Side-chain swaps in a nanobody against a DUF5640 protein

The target was a DUF5640 domain-containing protein from Pseudomonadota, possibly a single domain of it. The binding site spread over strands and adjoining helices and loops, mixing hydrophobic side chains with many charged ones, mostly acidic.

Target sequence: MQERLERDAPLPTEMQGHWVDVDDPSTGLVVSGGEVTYSGQGVDYDYKLIGQADGAVTVSLKVNDESKDDTFQRSNITELVITPDGELHAYNVKFASQFARVSR

Starting nanobody (VHH) sequence: QVQLQESGGGLVQPGGSLRLSCAASGFDFSSSNMSWVRQAPGEGREWVSSILADSGRTYYADSVKGRFTIARDNVKNTLYLLMDSLKSDDTAVYYCARYYRSSRELSWGQGTQVTVSS

Structure prediction before any mutation:
């Protein structure tokens, strides 16, 4: 079951904050409200689908214009997942990475 | 217990065709984005194709676009890769994958060997 929300609605609380790729600390992921920034570049999406699958909390970022979908899916992080173990995974159609929360 | 079992590989001549299958269990297949990846001897893993659960849209690596077709059957919980116009560079072990997974918890089946030999 998925809920459709507009871009300005926040992503799940569990995803908020600053994250780094566990295999590449120079690659960051920032979630602030409804904004998603990957490696310093904002993901330009229109709406999101929020749901659950197999005990994980999931977000799929989407664009309204189908003609832009292929480039969007290849060029951006488009899926975010908090696993039941509390790990953040983010991916697109080509690859995926695991992220750890930035601790102070 | 996620299980992915690939089959349908084999030895074919250049220009030949194969259909790979991936039987899935232990997770909600119909709600999962799925991919094919391949690994040639001495190479890293290479993404081949993906299919999204919510839209059914398909995506292909440039090296296989126009020759390979990804498909899914949500009734049979089975993912397919239809490969046409095979060439030697396609020789690899092919694995199916669920997108959502930890890099540290990747479950790999044995894969299915595709060998394109002149």
């Amino acid at each position: 079951m998925q809920e459709r929300l507009e871009r300005d609605a926040p992503l799940p609380t569990e995803m908020q904050g600053h994250w780094v790729d566990v295999d590449d600390p120079s690659t960051g992921l920032v979630v602030s409200g409804g904004e998603v920034t990957y490696s310093g570049q904002g993901v330009d999406y229109d709406y999101k689908l929020i749901g659950q699958a197999d005990g994980a909390v999931t977000v799929s970022l989407k664009v309204n214009d189908e003609s832009k979908d292929d480039t969007f899916q290849r060029s951006n992080i488009t899926e975010l997942v908090i696993t039941p173990d509390g790990e953040l995974h983010a991916y697109n159609v080509k690859f995926a990475s695991q992220f750890a929360r930035v601790s102070r | 217990q996620v299980q992915l079992q690939e089959s349908g590989g084999g030895l074919v001549q250049p220009g030949g065709s194969l259909r790979l299958s991936c039987a899935a269990s232990g997770f909600d297949f119909s709600s999962s984005n799925m991919s094919w990846v391949r690994q040639a001897p001495g190479e890293g893993r290479e993404w081949v194709s993906s299919i999204l659960a919510d839209s059914g849209r398909t995506y292909y690596a440039d090296s296989v676009k126009g020759r390979f077709t990804i498909a899914r059957d949500n009734v049979k919980n089975t993912l397919y890769l239809l490969m046409d116009s095979l060439k030697s560079d396609d020789t690899a072990v092919y694995y199916c994958a669920r997108y959502y997974r930890s890099s540290r918890e990747l479950s790999w089946g044995q894969g299915t060997q595709v060998t394109v030999s002149s």

Residues are numbered sequentially along each chain, not by an antibody scheme. All structures and effects on binding were computed with a model, and none was measured. Each candidate carried one swap and was compared with the parent, meaning the best design up to that point.

1. F27R put arginine in place of the binder's Phe27, a CDR1 residue that only grazed target Asp54. The swap was predicted to impair binding severely and was dropped. The model could not place this candidate reliably on the target. So faint an original contact does not explain the loss, but the ring may have supported the loop itself.

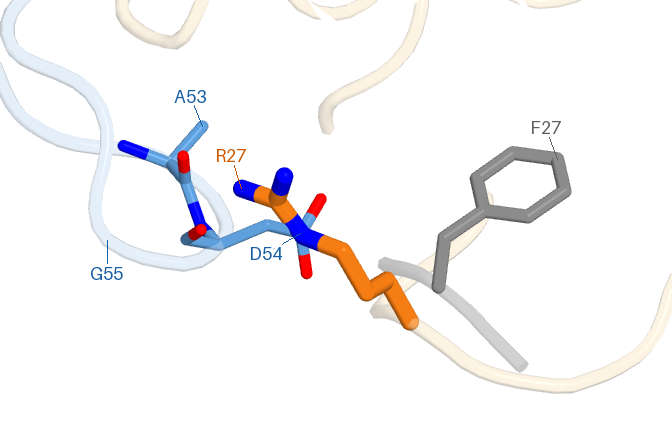
F27R laid onto the parent's pose, with the old side chain gray, the new one orange, and target Ala53, Asp54 and Gly55 blue. In every panel, a dashed line is a polar contact in that particular model; the discussion ignores those that don't recur across predictions.

2. F27H exchanged the same phenylalanine, at the fringe of target Asp54, for histidine. Predicted affinity fell steeply, and the parent stayed. No dependable binding arrangement emerged, suggesting that a smaller, more polar ring could not stand in for phenylalanine.

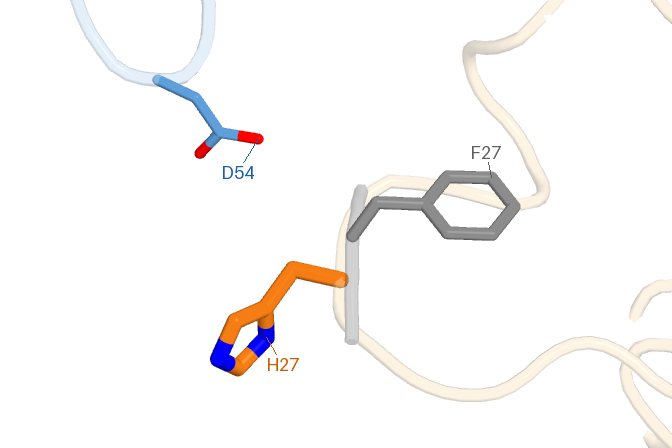
F27H beside target Asp54.

3. D54A trimmed the binder's own Asp54, in CDR2, which formed a salt bridge with target Lys62 while lying near the like-charged target Glu79. By the model, this candidate was far less likely to bind, and it was set aside. Its position on the target was uncertain. Losing the salt bridge probably outweighed any relief from repulsion.

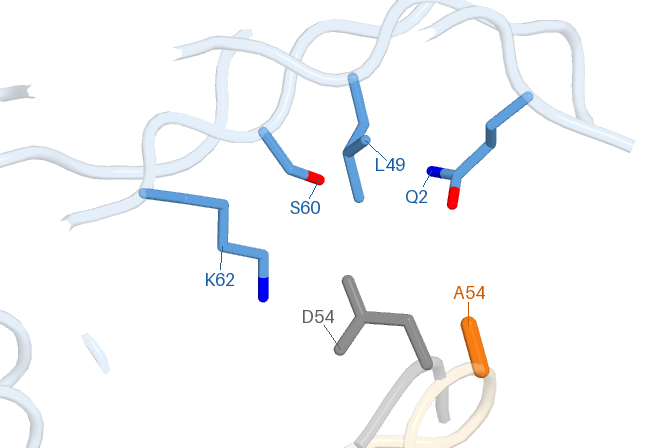
D54A with target Gln2, Leu49, Ser60 and Lys62.

4. F27K introduced lysine where the binder's Phe27 brushed target Asp54. This was predicted to diminish binding greatly, so phenylalanine remained. Again the model found no convincing complex. Arginine, histidine and lysine had all fared badly, consistent with CDR1 needing a hydrophobic residue here to hold its shape.

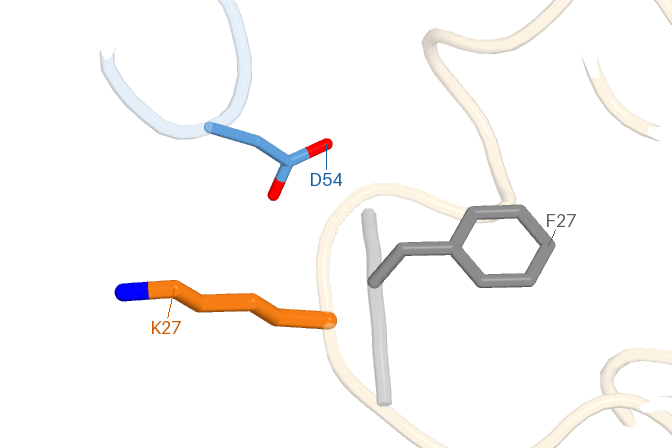
F27K laid onto the parent's pose, near target Asp54.

5. S35I replaced the binder's Ser35, in CDR1 and in marginal contact with target Val93. The swap was predicted to improve binding, and the candidate became the parent. Isoleucine still only skimmed Val93, but in CDR3, Tyr100 gained packing against target His89 and Ser103 gained hydrogen bonds to target Glu87. The larger hydrophobic side chain may have acted indirectly, by settling that loop.

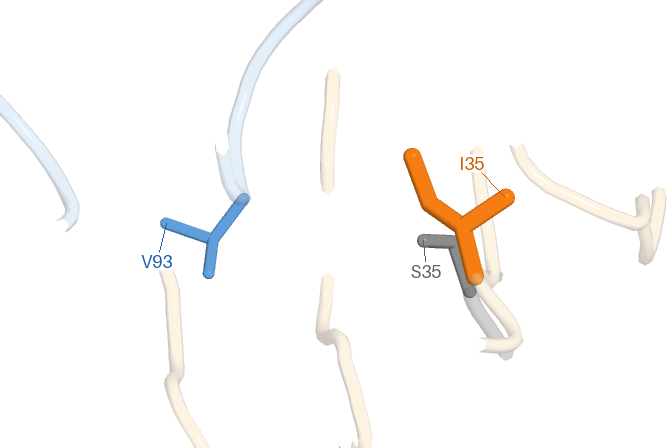
S35I next to target Val93.

6. D28T changed the CDR1 residue Asp28, which made a backbone hydrogen bond to target Asp54. Predicted affinity rose, and the swap was carried forward with S35I. Threonine kept that bond and added one from its side chain, although salt bridges from binder Asp62 to target Arg74 and from binder Arg98 to target Asp54 disappeared. A neutral hydroxyl probably suited the acidic partner better than another carboxylate did.

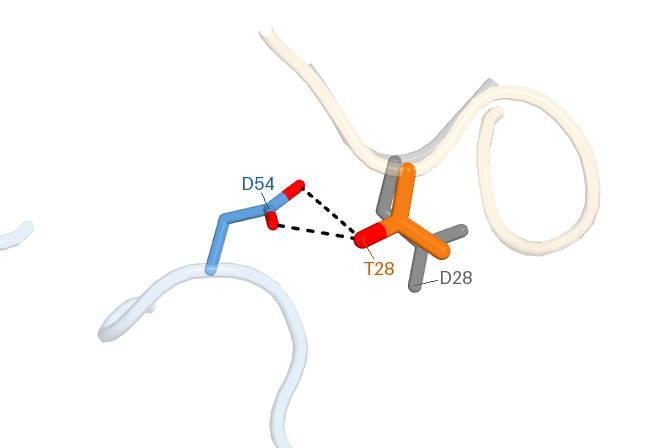
D28T alongside target Asp54.

7. Y99F removed the hydroxyl from Tyr99 in CDR3, which lay against target Tyr91, Asn92 and Val93 and hydrogen-bonded to the Val93 backbone. The change was predicted to boost binding and joined S35I and D28T in the parent. Phenylalanine preserved the packing without the hydrogen bond. Burying a hydroxyl means stripping water from it, and this bond may not have repaid that cost.

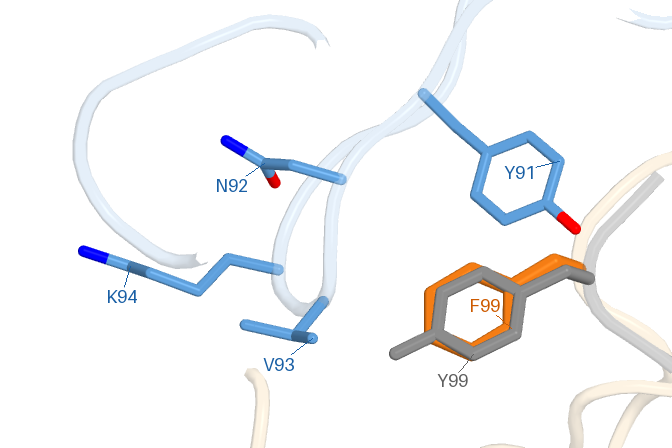
Y99F with target Tyr91, Asn92, Val93 and Lys94.

8. R57H substituted histidine for Arg57 in CDR2, which rested against target Asp69 and formed a salt bridge with it. The model judged the candidate less likely to bind, and arginine was retained. Histidine made a hydrogen bond to Asp69 instead. Shorter and mostly uncharged, it was presumably a poorer partner for the carboxylate.

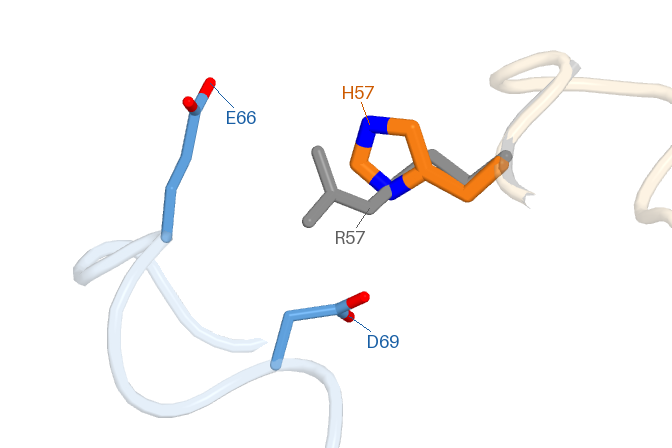
R57H near target Glu66 and Asp69.

9. S103R lengthened Ser103 in CDR3, which held target Glu87 through backbone and side-chain hydrogen bonds. Predicted affinity was essentially unchanged, so the parent stood. Arginine kept the backbone bond, packed against Glu87 and formed a salt bridge with it. The cost of ordering and desolvating a long, charged side chain may have cancelled the added attraction.

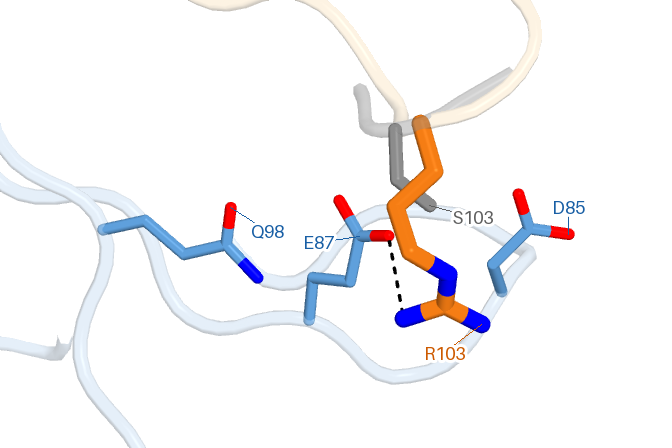
S103R with target Asp85, Glu87 and Gln98.

10. Y100D placed aspartate at Tyr100, the CDR3 residue whose ring covered target Val81, Thr83, His89 and Tyr91. Predicted affinity fell sharply, and the swap was discarded. The model gave no trustworthy placement for the candidate. A short, charged side chain probably could not cover this patch of strands as the broad ring had.

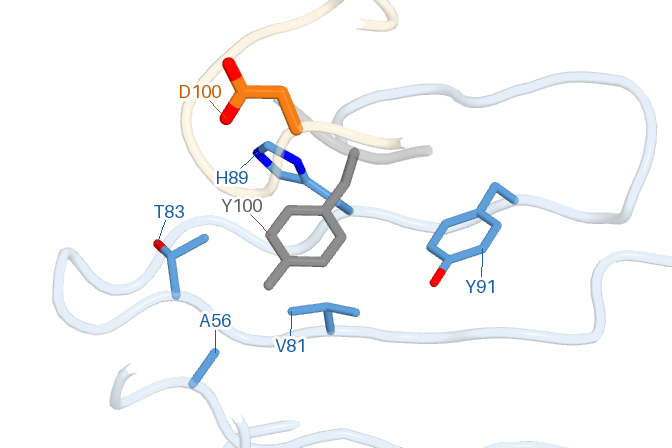
Y100D among target Ala56, Val81, Thr83, His89 and Tyr91.

11. N33T altered Asn33 in CDR1, a hydrogen-bond partner of target Tyr91. It was predicted to impair binding heavily and was not kept. Threonine packed against Tyr91 without the hydrogen bond, while binder Phe99 gained contact with target Lys94. Asparagine's reach and polar geometry apparently mattered more than the extra packing.

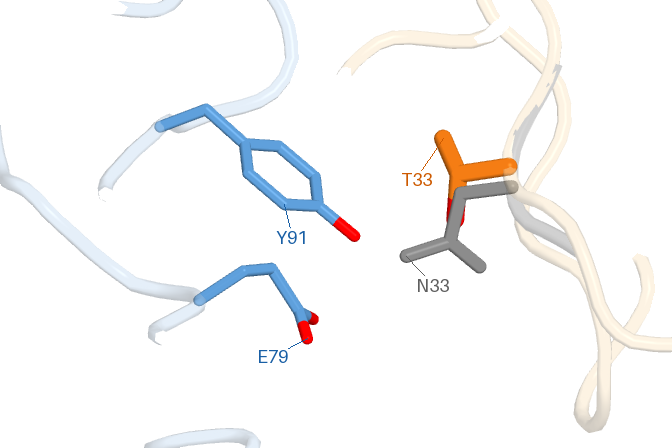
N33T beside target Glu79 and Tyr91.

12. D54S put serine at the binder's Asp54, which in this parent touched target Leu49 and paired with target Lys62, still close to target Glu79. The swap was predicted to diminish binding, and aspartate stayed. Serine hydrogen-bonded to Lys62, but the salt bridge and packing were gone. That remaining polar link may explain why the penalty was milder than alanine's, though the two candidates had different parents.

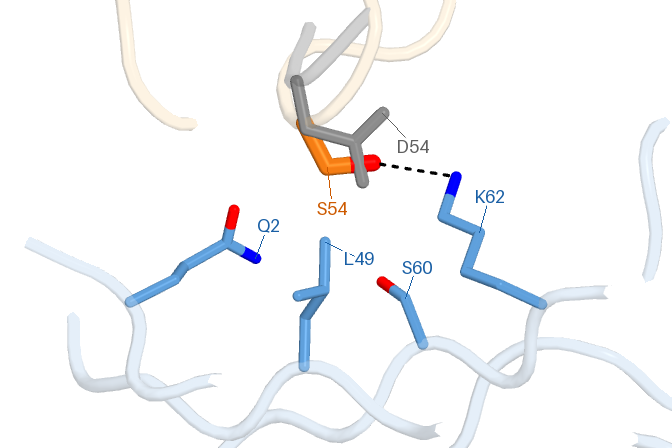
D54S with target Gln2, Leu49, Ser60 and Lys62.

13. R57P brought proline into CDR2 in place of Arg57, the salt-bridge partner of target Asp69. The candidate was much less likely to bind, by the model, and went no further. Proline scarcely reached target Lys62 and Asp69. Binder Ser50 lost its packing on target Val93, and binder Asp54 lost its hold on target Leu49 and Lys62, although binder Asp62 regained its bridge to target Arg74. Beyond removing a charge, as histidine had, proline probably distorted the loop.

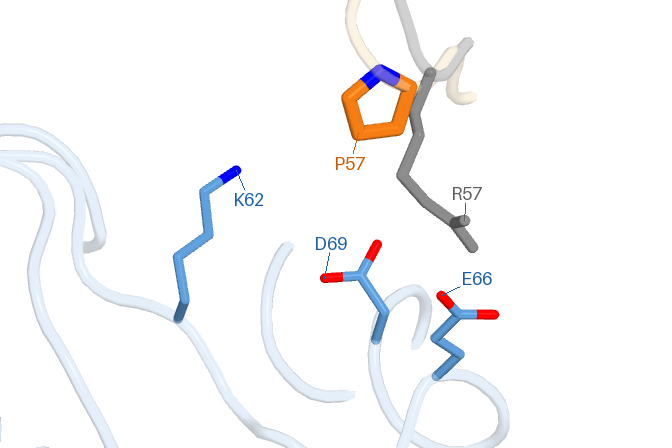
R57P near target Lys62, Glu66 and Asp69.

14. S103L gave the binder leucine where Ser103 had hydrogen-bonded to target Glu87. Predicted affinity fell, leaving the parent in place. Leucine lost those bonds and made only glancing contact with target Ala96. Binder Tyr100 came away from target His89, and binder Arg104 switched from target Asp85 to target Asp23. Since serine and arginine both engaged Glu87, a polar link here seemed to help position CDR3.

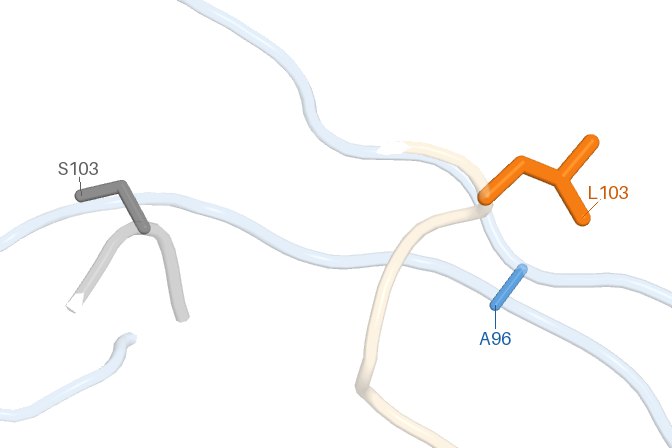
S103L near target Ala96, with the parent laid onto the new pose.

15. T28A shortened the binder's Thr28, which made backbone and side-chain hydrogen bonds to target Asp54. The swap was predicted to impair binding, so threonine was kept. Alanine held only the backbone bond, and the return of binder Arg98's salt bridge to target Asp54 did not compensate. This suggested that threonine's advantage over aspartate came at least partly from its hydroxyl, beyond simply removing a charge.

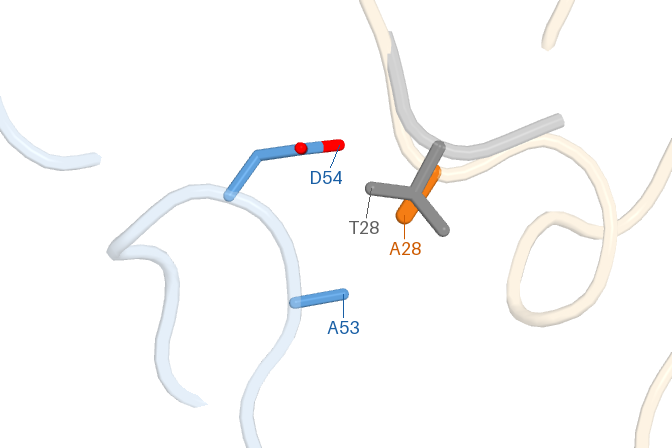
T28A beside target Ala53 and Asp54.

16. Y100R exchanged the binder's Tyr100, seated on target Val81, Thr83, His89 and Tyr91, for arginine. The model rated binding far less likely, and the candidate was rejected. Arginine only brushed target Ala53, Thr58, Val81 and Tyr91. Binder Ser103 and Arg104 lost their links to target Glu87 and Asp85 respectively, while binder Asp62 paired with target Arg74. With either charge faring poorly, the patch appeared to need aromatic packing.

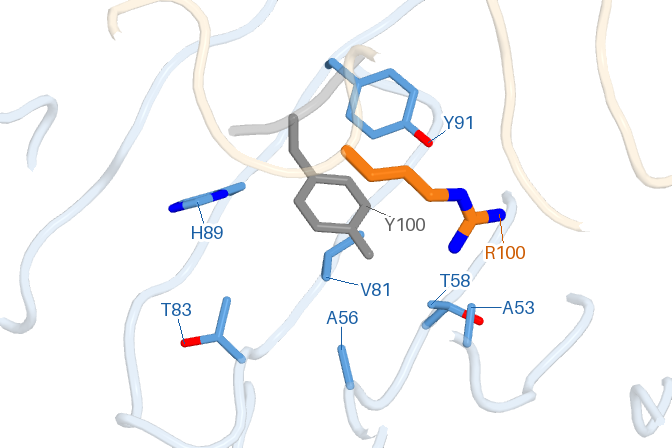
Y100R among target Ala53, Ala56, Thr58, Val81, Thr83, His89 and Tyr91.

17. R104Y replaced Arg104 in CDR3, which formed a salt bridge with target Asp85. This was predicted to diminish binding drastically and was not adopted. Tyrosine found no lasting contact with the target. Binder Ser103 also lost its bonds to target Glu87, and binder Phe99 its packing on target Asn92. The charge pair had probably anchored this end of the loop.

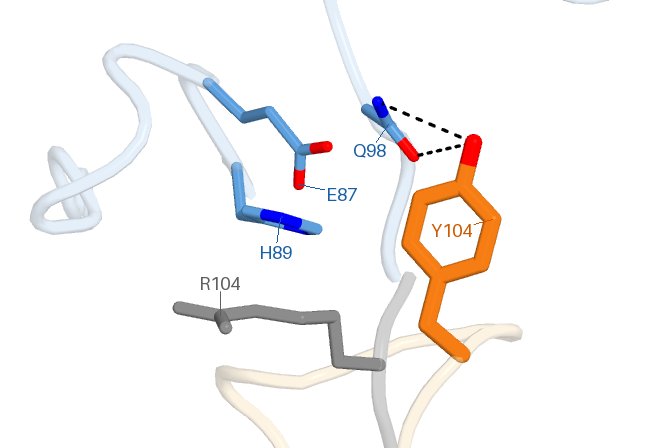
R104Y near target Glu87, His89 and Gln98, with the parent laid onto the new pose.

The best design overall was candidate 7, which combined S35I, D28T and Y99F. Its predicted affinity was far above that of the starting nanobody, and its interface was modelled with confidence.

Final sequence: QVQLQESGGGLVQPGGSLRLSCAASGFTFSSSNMIWVRQAPGEGREWVSSILADSGRTYYADSVKGRFTIARDNVKNTLYLLMDSLKSDDTAVYYCARFYRSSRELSWGQGTQVTVSS

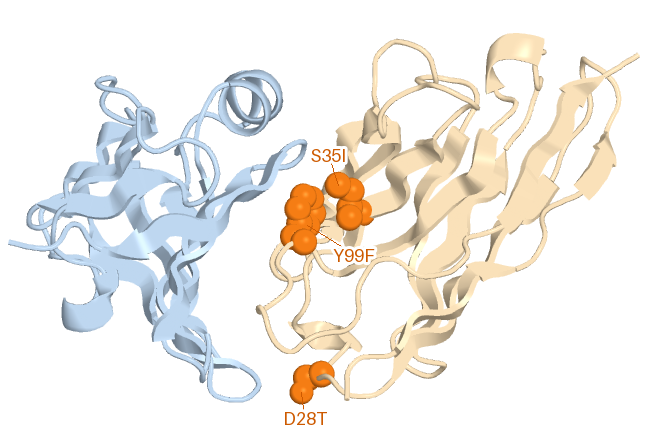
The final complex, with the target pale blue, the binder pale orange, and the side chains changed by S35I, D28T and Y99F as orange spheres.

The predictions favored a binder with aromatic rings in CDR3: Phe99 against target Tyr91, Asn92 and Val93, and Tyr100 across target Val81, Thr83, His89 and Tyr91. Around these they favored complementary charges, with binder Asp54, Arg57 and Arg104 meeting target Lys62, Asp69 and Asp85 respectively. Hydrogen bonds ran from binder Thr28, Asn33 and Ser103 to target Asp54, Tyr91 and Glu87, with arginine serving about equally at 103. Binder Trp47, Ser50 and Tyr59 also gathered around target Val93, but were never varied.

Hydrophobic Phe27 and Ile35 were preferred in the binder despite little direct contact, perhaps as loop supports. The swaps to avoid, by the model, were polar or charged residues at binder position 27, either charge at 100, proline at 57, leucine at 103, and those that removed the side-chain hydrogen bonds at 28 and 33 or the salt bridges at 54, 57 and 104.